Antibody design against a bacterial WGR domain-containing protein

Lysine and arginine are awkward residues to bind, because their flexible, charged side chains are well solvated and costly to bury. The site on this bacterial WGR domain-containing protein presented many of them, spread over strands, a loop and a helix and interspersed with aromatic rings. All structures and effects on binding described here came from computation rather than experiment.

Target sequence: MAYLEYRDEQSEKFWQINIEGCSHTVTFGRIGTKGQSKTKTFASAEKCEKDAAKLIQSKKAKGYVAPGETPQTKAPAESLLATTLSAA

Starting antibody Fv: VH: QVQLVQSGAEVKKPGASVKVSCKASGYTFTDDEMHWVRQAPGQGLEWMGTIDAENGKPNYAQKFQGRVSMTRDTSTSTVYMELSSLRYEDTAVYYCARMGPEYSSRSNYYSYTALAYWGQGTLVTVSS VL: QSVLTQPASVSGSPGQSITISCTGTSSDDDDESVVSWYQQHPGKAPKLMIYEDSKRPSGVSSRFSGSKSGNTASLTISGLQAEDEADYYCFSYDDKRDYVFGGGTKLTVL

Folding the sequences together gives this model.
Amino acid sequence: MAYLEYRDEQSEKFWQINIEGCSHTVTFGRIGTKGQSKTKTFASAEKCEKDAAKLIQSKKAKGYVAPGETPQTKAPAESLLATTLSAA
Amino acid sequence: QVQLVQSGAEVKKPGASVKVSCKASGYTFTDDEMHWVRQAPGQGLEWMGTIDAENGKPNYAQKFQGRVSMTRDTSTSTVYMELSSLRYEDTAVYYCARMGPEYSSRSNYYSYTALAYWGQGTLVTVSS
Amino acid sequence: QSVLTQPASVSGSPGQSITISCTGTSSDDDDESVVSWYQQHPGKAPKLMIYEDSKRPSGVSSRFSGSKSGNTASLTISGLQAEDEADYYCFSYDDKRDYVFGGGTKLTVL
Repeated sequence: MAYLEYRDEQSEKFWQINIEGCSHTVTFGRIGTKGQSKTKTFASAEKCEKDAAKLIQSKKAKGYVAPGETPQTKAPAESLLATTLSAA
Repeated sequence: QVQLVQSGAEVKKPGASVKVSCKASGYTFTDDEMHWVRQAPGQGLEWMGTIDAENGKPNYAQKFQGRVSMTRDTSTSTVYMELSSLRYEDTAVYYCARMGPEYSSRSNYYSYTALAYWGQGTLVTVSS
Repeated sequence: QSVLTQPASVSGSPGQSITISCTGTSSDDDDESVVSWYQQHPGKAPKLMIYEDSKRPSGVSSRFSGSKSGNTASLTISGLQAEDEADYYCFSYDDKRDYVFGGGTKLTVL
């Protein structure tokens, strides 16, 4: 599971992913709301985890960060990814 | 069964305010987010905002910032939408709608963005 | 400009299939875009027909299907029936406006 935020002068949004078996659920929206969710199911847990890792990396490359981190400090994407994968 | 029951039709003058209520039943009121949507005669649906029933935190569409107030009362499972400084173009049917889970999967709330349950609508007419 | 663009009207004959488009879903990425579809008959509240781009709620006919590709979502109604004549709206998240409805499409069954 990973939770990331993106903030600039116009935007205040979150992006979250939760893995459960062969499925992941992405939730996103304005910080402080429930947001919108979408669940995608994969042929295996391994494929699901690989896709989730790819999405997390893509969000960080776009400037999403864990709460309390800054975009100028390159938060180790690998450590957030490792935490997400190890928690699954 | 989930049910949303709104207050009755209202007639208001320009410059006045209106407060529409939406009473929820058939689910745990504080687990969800209530949306408000309006529809002017012959027009499309327009999203106005949300309120988190648990913490009372609203999120308003930019168009209505400064004129709309959304509140809730957990003791009566009721949300309220108040629109101030009414204009003729505010004449519309006002709906509350619950962002709900996938209907057949009660134990898992996978979808927060589908407005699965709607109130019956409240006609607000702004007329001099 | 409209954030979510739908055709103003579409028409079809009983038994035909039609598709209603919704273009301009707000995000560059599929994982930041979700669409739901609503049917509204005159004088009635809207009814949820499709959620999470392509899923049907219990009780919605399998004649209704949804898809999304890029920033365009589609609602397809097969085997058109007279009762399908209604207004149809897409609904999605927009980074700048939060939630937004498309402008609506009037479906006429001829």

The prefixes H: and L: mark the antibody's heavy and light chains, and unprefixed residues belong to the target. Numbering is sequential along each chain. A script chose the changes, and each candidate was built on and compared with the incumbent, the best design so far.

In the starting model, the CDR-L1 residues L:D29, L:D30, L:D31 and L:E32 between them formed salt bridges to K13, K38, K59 and K62. L:V34 and L:Y93 lay against F28 and Q36 on the strands, while the heavy chain reached R30 and the loop residue K34.

The first candidate, H:Y110G/L:E32R/L:Y99S, was a far poorer predicted binder. L:E32 had paired with K13, K59 and K62 and hydrogen-bonded to Y64, while L:Y99 had rested on Q36 and H:Y110 had only grazed S37. An arginine among those lysines would plausibly be repelled, but the model found no reliable arrangement of the complex in which to check this.

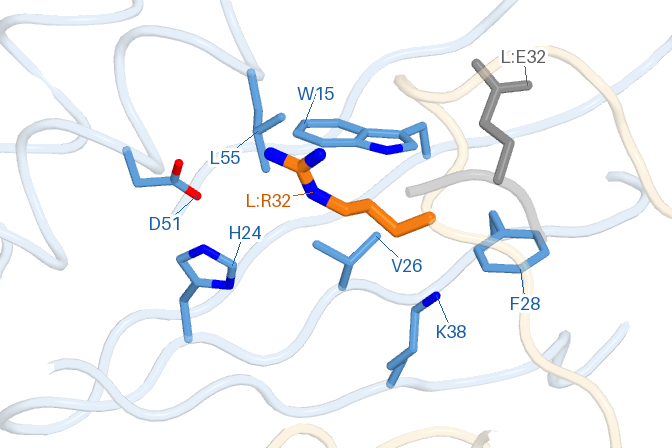
L:E32R laid onto the earlier pose near W15, F28, K38 and L55, with the old side chain gray, the new one orange and target residues blue. These views use one predicted model apiece and draw its polar contacts as dashes; the text goes by what most predictions agree on, which may be fewer bonds.

L:D29Y/L:F91M/L:Y99V underperformed the starting design in silico. Tyrosine gave up the salt bridges from L:D29 to K59 and K62, valine lost the packing on Q36, and position L:91 made no lasting contact in either form. The pose shifted, gaining a bridge from H:E54 to K34 but releasing L:D30 from K38. The gains apparently did not cover the losses.

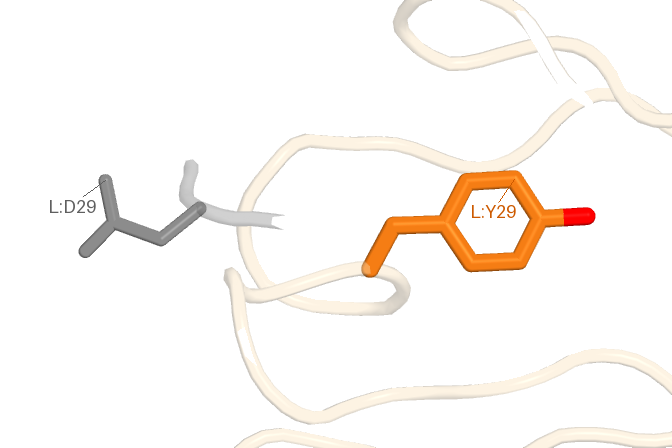
L:D29Y, with the old binder laid onto the new pose and no target residue near enough to draw.

H:D32Y/L:E32R/L:D53L was predicted to be severely damaging, and the complex could not be placed with confidence. Besides repeating the charge reversal at L:32, it removed the L:D53 carboxylate that had paired with K38. H:D32 had only brushed K34, so the light-chain changes were the likelier culprits.

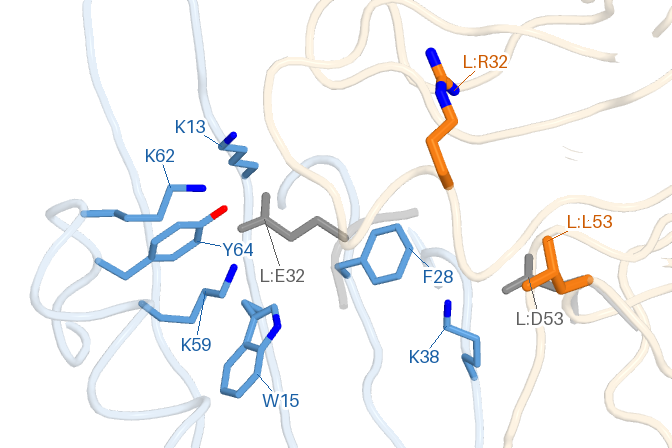
L:E32R and L:D53L laid onto the earlier pose, with K13, K38, K59, K62 and Y64.

H:E33D/H:T113S/L:R97Y outperformed the start in silico and became the incumbent. L:R97 had made no stable contact, whereas the tyrosine lay against K13, F28 and G29. A flat ring suits such a patch, since glycine leaves the strand surface open. H:D33 kept the packing on K34 and added a salt bridge, H:S113 remained marginal, and L:D95 lost its bridge to K13. Either the ring or the new ion pair could have supplied the gain.

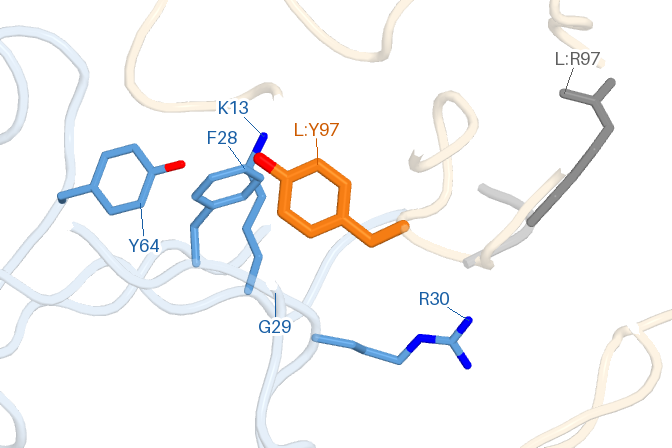
L:R97Y beside K13, F28 and G29, with the old binder laid onto the new pose.

H:Y109F/L:S33D/L:Y99R gave a much poorer predicted binder than this new incumbent. H:Y109 had packed against and hydrogen-bonded to N18, the L:S33 backbone had bonded to K38, and L:Y99 had engaged Q36 and the G35 backbone. No dependable pose emerged to show what replaced these contacts. Arginine at L:99 may have been unwelcome on so basic a surface, and adding an acid at L:33 did not rescue the combination.

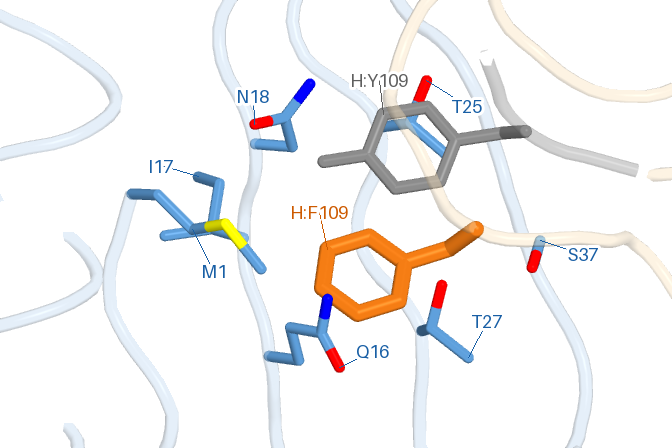
H:Y109F laid onto the earlier pose near Q16, N18, T25 and T27.

H:K57G/L:D31L/L:E52N/L:Y93L underperformed heavily in silico. L:D31 had hydrogen-bonded to W15, nestled against W15, V26 and L55, and paired with K59. Leucine has a similar shape but none of that side-chain polarity. L:E52 had contacted K38 and T39, L:Y93 had covered F28, G29, G35 and Q36, and H:K57 had scarcely reached G32. With so much disturbed and no trustworthy pose, the blame could not be assigned.

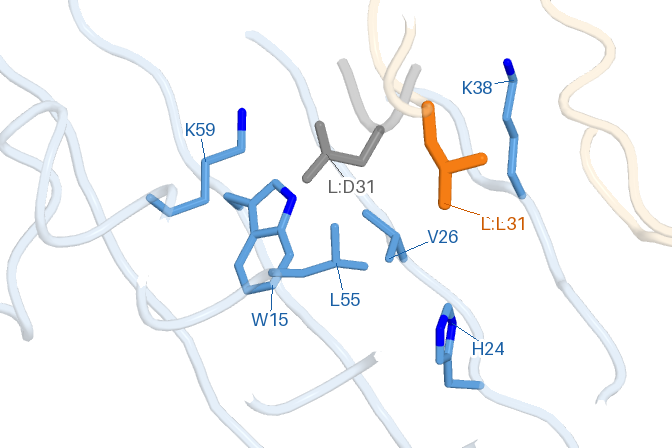
L:D31L among W15, V26, L55 and K59.

L:D30S/L:Y99G was predicted to be very damaging. Serine preserved the backbone hydrogen bond from L:30 to K38 but could not form the salt bridge, and glycine left nothing to meet G35 and Q36. Elsewhere, contacts around K34 were reshuffled and L:E32 stopped packing against K59. The lost charge and the lost ring were both credible causes.

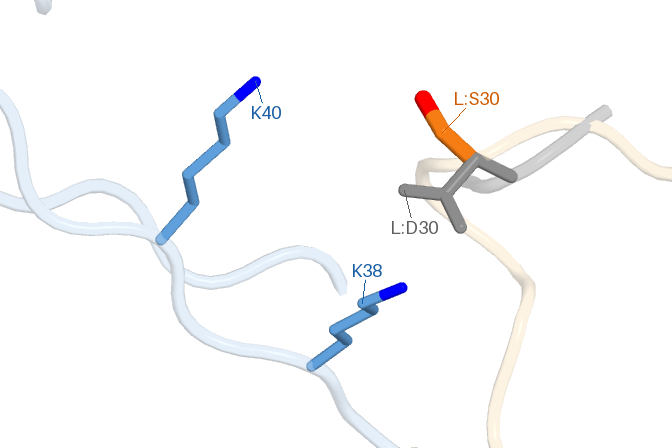
L:D30S next to K38 and K40.

With L:D31F/L:E32Y/L:S92W, the antibody became a far poorer predicted binder. Aromatic rings replaced the acids that had paired with the helix lysines and bonded to W15 and Y64, and tryptophan replaced a serine at the edge of Q36. Lost charge pairing and crowding were reasonable suspects, although the model offered no convincing pose.

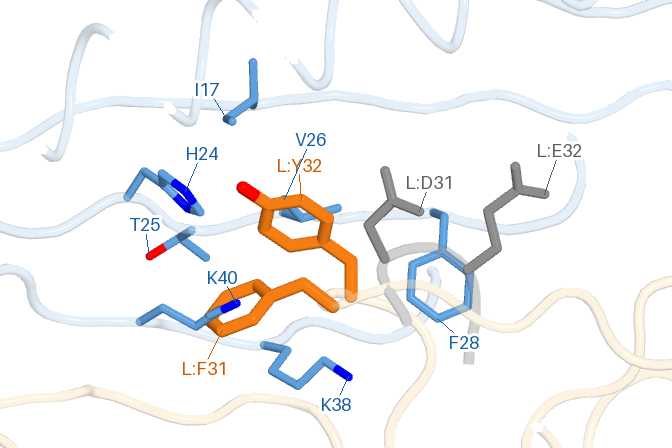
L:D31F and L:E32Y laid onto the earlier pose, with H24, V26, F28, K38 and K40.

H:S107T/L:E32Y underperformed by a wide margin in silico. H:S107 had only skimmed E20, which made this the cleanest look at L:32. In a shifted pose, the tyrosine left K59, K62 and Y64, hydrogen-bonded to H24 and packed against V26, K38, K40 and L55. Neighbouring acids were rearranged: L:D28 and L:D31 gained salt bridges, while L:D29 lost K62 and L:D30 lost K38. Even a well-packed ring seemed a poor substitute for the glutamate.

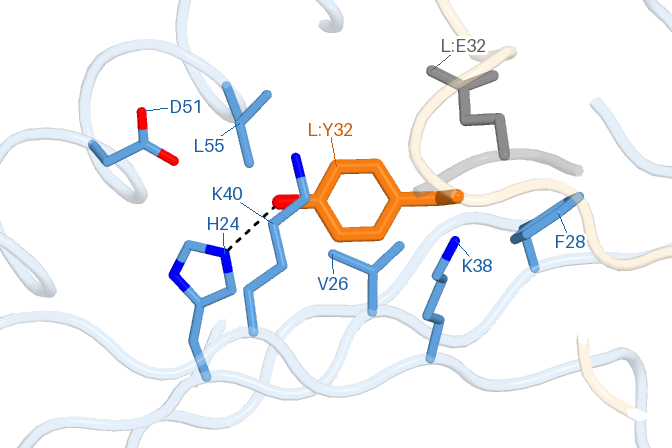
L:E32Y near H24, V26, K38, K40 and L55, with the old binder laid onto the new pose.

H:T30A/H:Y109D/L:D30E was a poorer predicted binder. Glutamate at L:30 kept the charge and the backbone bond to K38, yet lost the salt bridge, suggesting that side-chain length mattered there. Aspartate at H:109 let go of N18, H:D52 lost its pairing with K34, and position H:30 stayed peripheral.

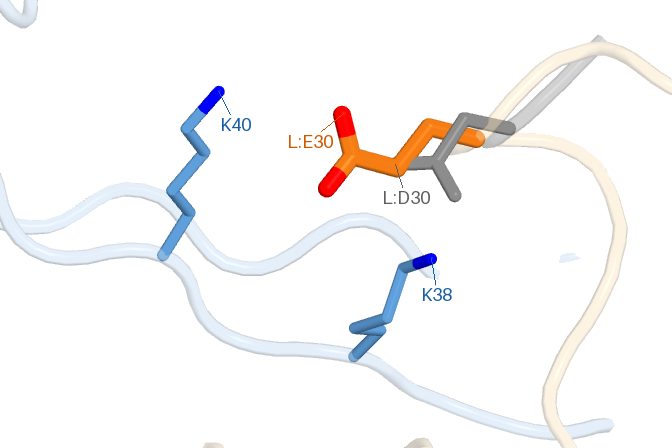
L:D30E alongside K38 and K40.

L:K96Q/L:Y97Q was predicted to be damaging. L:K96 had only a glancing contact with R30 to lose, but glutamine at L:97 surrendered the packing on K13, F28 and G29 and merely grazed R30. A new bond from L:Y93 to the R30 backbone did not compensate. This supported a role for the L:97 ring without isolating it.

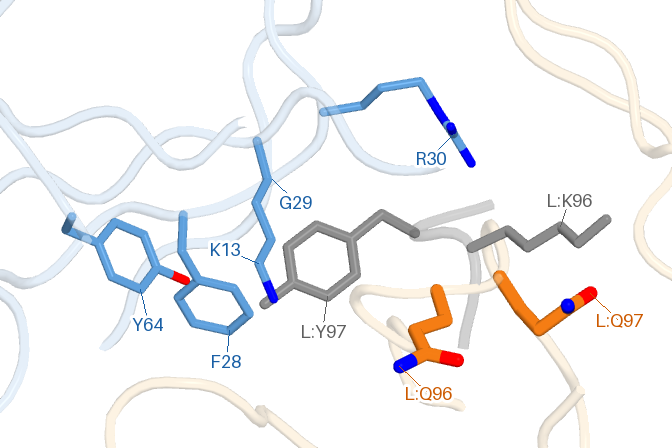
L:K96Q and L:Y97Q with K13, F28, G29 and R30.

H:D32F/H:Y109I was a better predicted binder, and both changes were carried forward. Neither new side chain held a steady contact in this model, although H:D32 had brushed K34 and H:Y109 had bonded to N18. The contacts did not explain the gain. They did show that the N18 hydrogen bond was dispensable, making its loss a doubtful explanation for the earlier candidates changed at H:109.

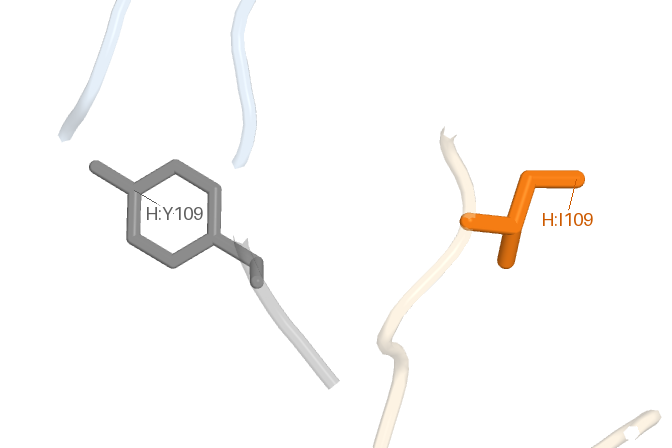
H:Y109I, with the old binder laid onto the new pose and no target residue within drawing distance.

H:D33Y/L:D30S greatly underperformed the updated incumbent in silico. Tyrosine still packed against K34 and bonded to its backbone, and serine retained the backbone bond to K38, but each forfeited a salt bridge. H:E54 picked up K34, while L:D31 loosened its hold on W15. The recurrence of L:D30S in a large setback pointed towards that aspartate, though the tyrosine may have contributed.

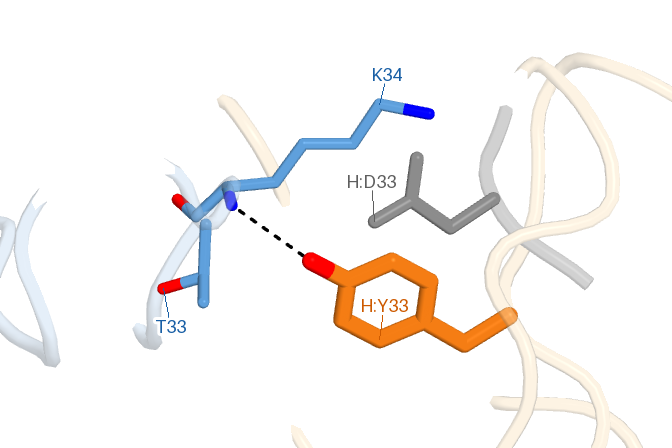
H:D33Y beside T33 and K34.

H:S113T/L:D30S/L:D31E was predicted to be highly damaging. The restored threonine packed against S37, but CDR-L1 lost much of its grip. L:S30 made no stable contact, and L:E31 only brushed F28 and L55 where aspartate had engaged W15 and K59. L:E32 also lost K62, and L:S33 lost K38. The longer acid may have fitted badly, but its effect could not be separated from that of L:D30S.

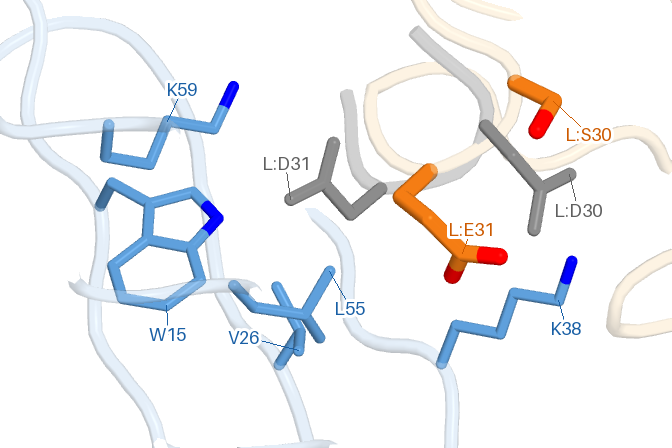
L:D30S and L:D31E with W15, V26, K38, L55 and K59.

H:K57R/H:P101A/H:N108G/L:D95S was predicted to be advantageous and replaced the incumbent. Where lysine had hardly reached G32, arginine packed against it and formed a salt bridge with E12, an interaction well suited to its broad guanidinium group. The other changed positions made no steady contact before or after, so arginine was the likeliest contributor, although effects on loop shape remained possible. H:D33 exchanged its K34 salt bridge for a bond to that residue's backbone and packing on T33. L:D31 lost its packing and backbone bond to W15, so those contacts were apparently not essential.

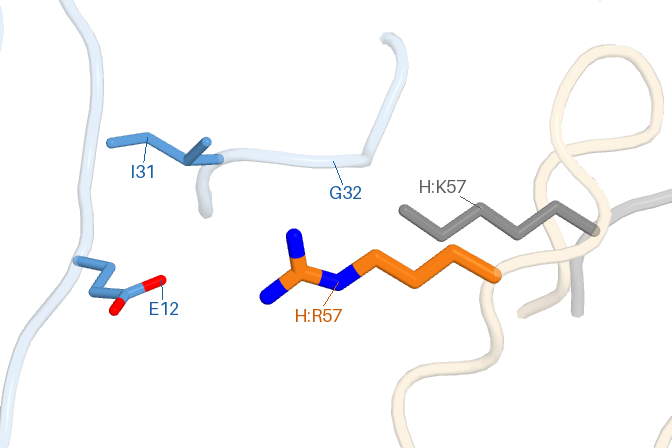
H:K57R with E12, I31 and G32.

That candidate was the best overall, a far better predicted binder than the start, with a confidently modelled interface. It carried H:D32F/H:E33D/H:K57R/H:P101A/H:N108G/H:Y109I/H:T113S and L:D95S/L:R97Y.

Final sequence: VH: QVQLVQSGAEVKKPGASVKVSCKASGYTFTDFDMHWVRQAPGQGLEWMGTIDAENGRPNYAQKFQGRVSMTRDTSTSTVYMELSSLRYEDTAVYYCARMGAEYSSRSGIYSYSALAYWGQGTLVTVSS VL: QSVLTQPASVSGSPGQSITISCTGTSSDDDDESVVSWYQQHPGKAPKLMIYEDSKRPSGVSSRFSGSKSGNTASLTISGLQAEDEADYYCFSYDSKYDYVFGGGTKLTVL

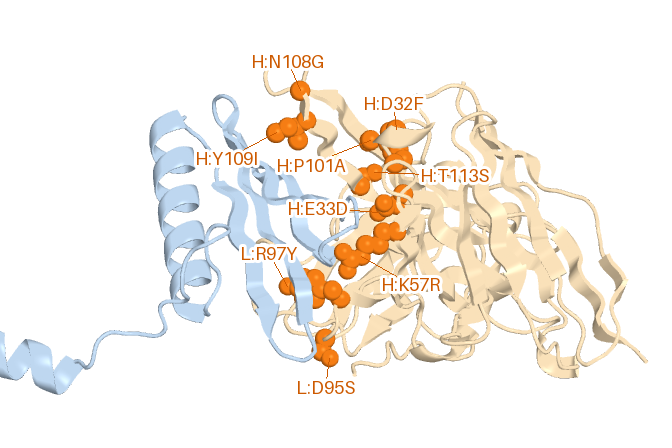
The final complex, with the target pale blue, the binder pale orange and side chains that differ from the start as orange spheres.

For this target, the predictions favored an acidic CDR-L1 fitted closely to the lysines: L:D29 at K59 and K62, L:D30 at K38 and K40, and L:D31 and L:E32 at W15 and K59, with L:E52 and L:D53 also meeting K38. Beside these charges, they favored L:V34 and tyrosines at L:93, L:97 and L:99 covering the strands around F28, G29 and Q36. On the heavy chain, the preferred design surrounded K34 with acids at H:33, H:52 and H:54 and the ring of H:Y112, and offered E12 an arginine at H:57.

Because changes always came in groups, these individual preferences remained inferences. The combinations the predictions disfavored were those that neutralized, reversed or lengthened the CDR-L1 acids, or stripped the contacting tyrosines from CDR-L3.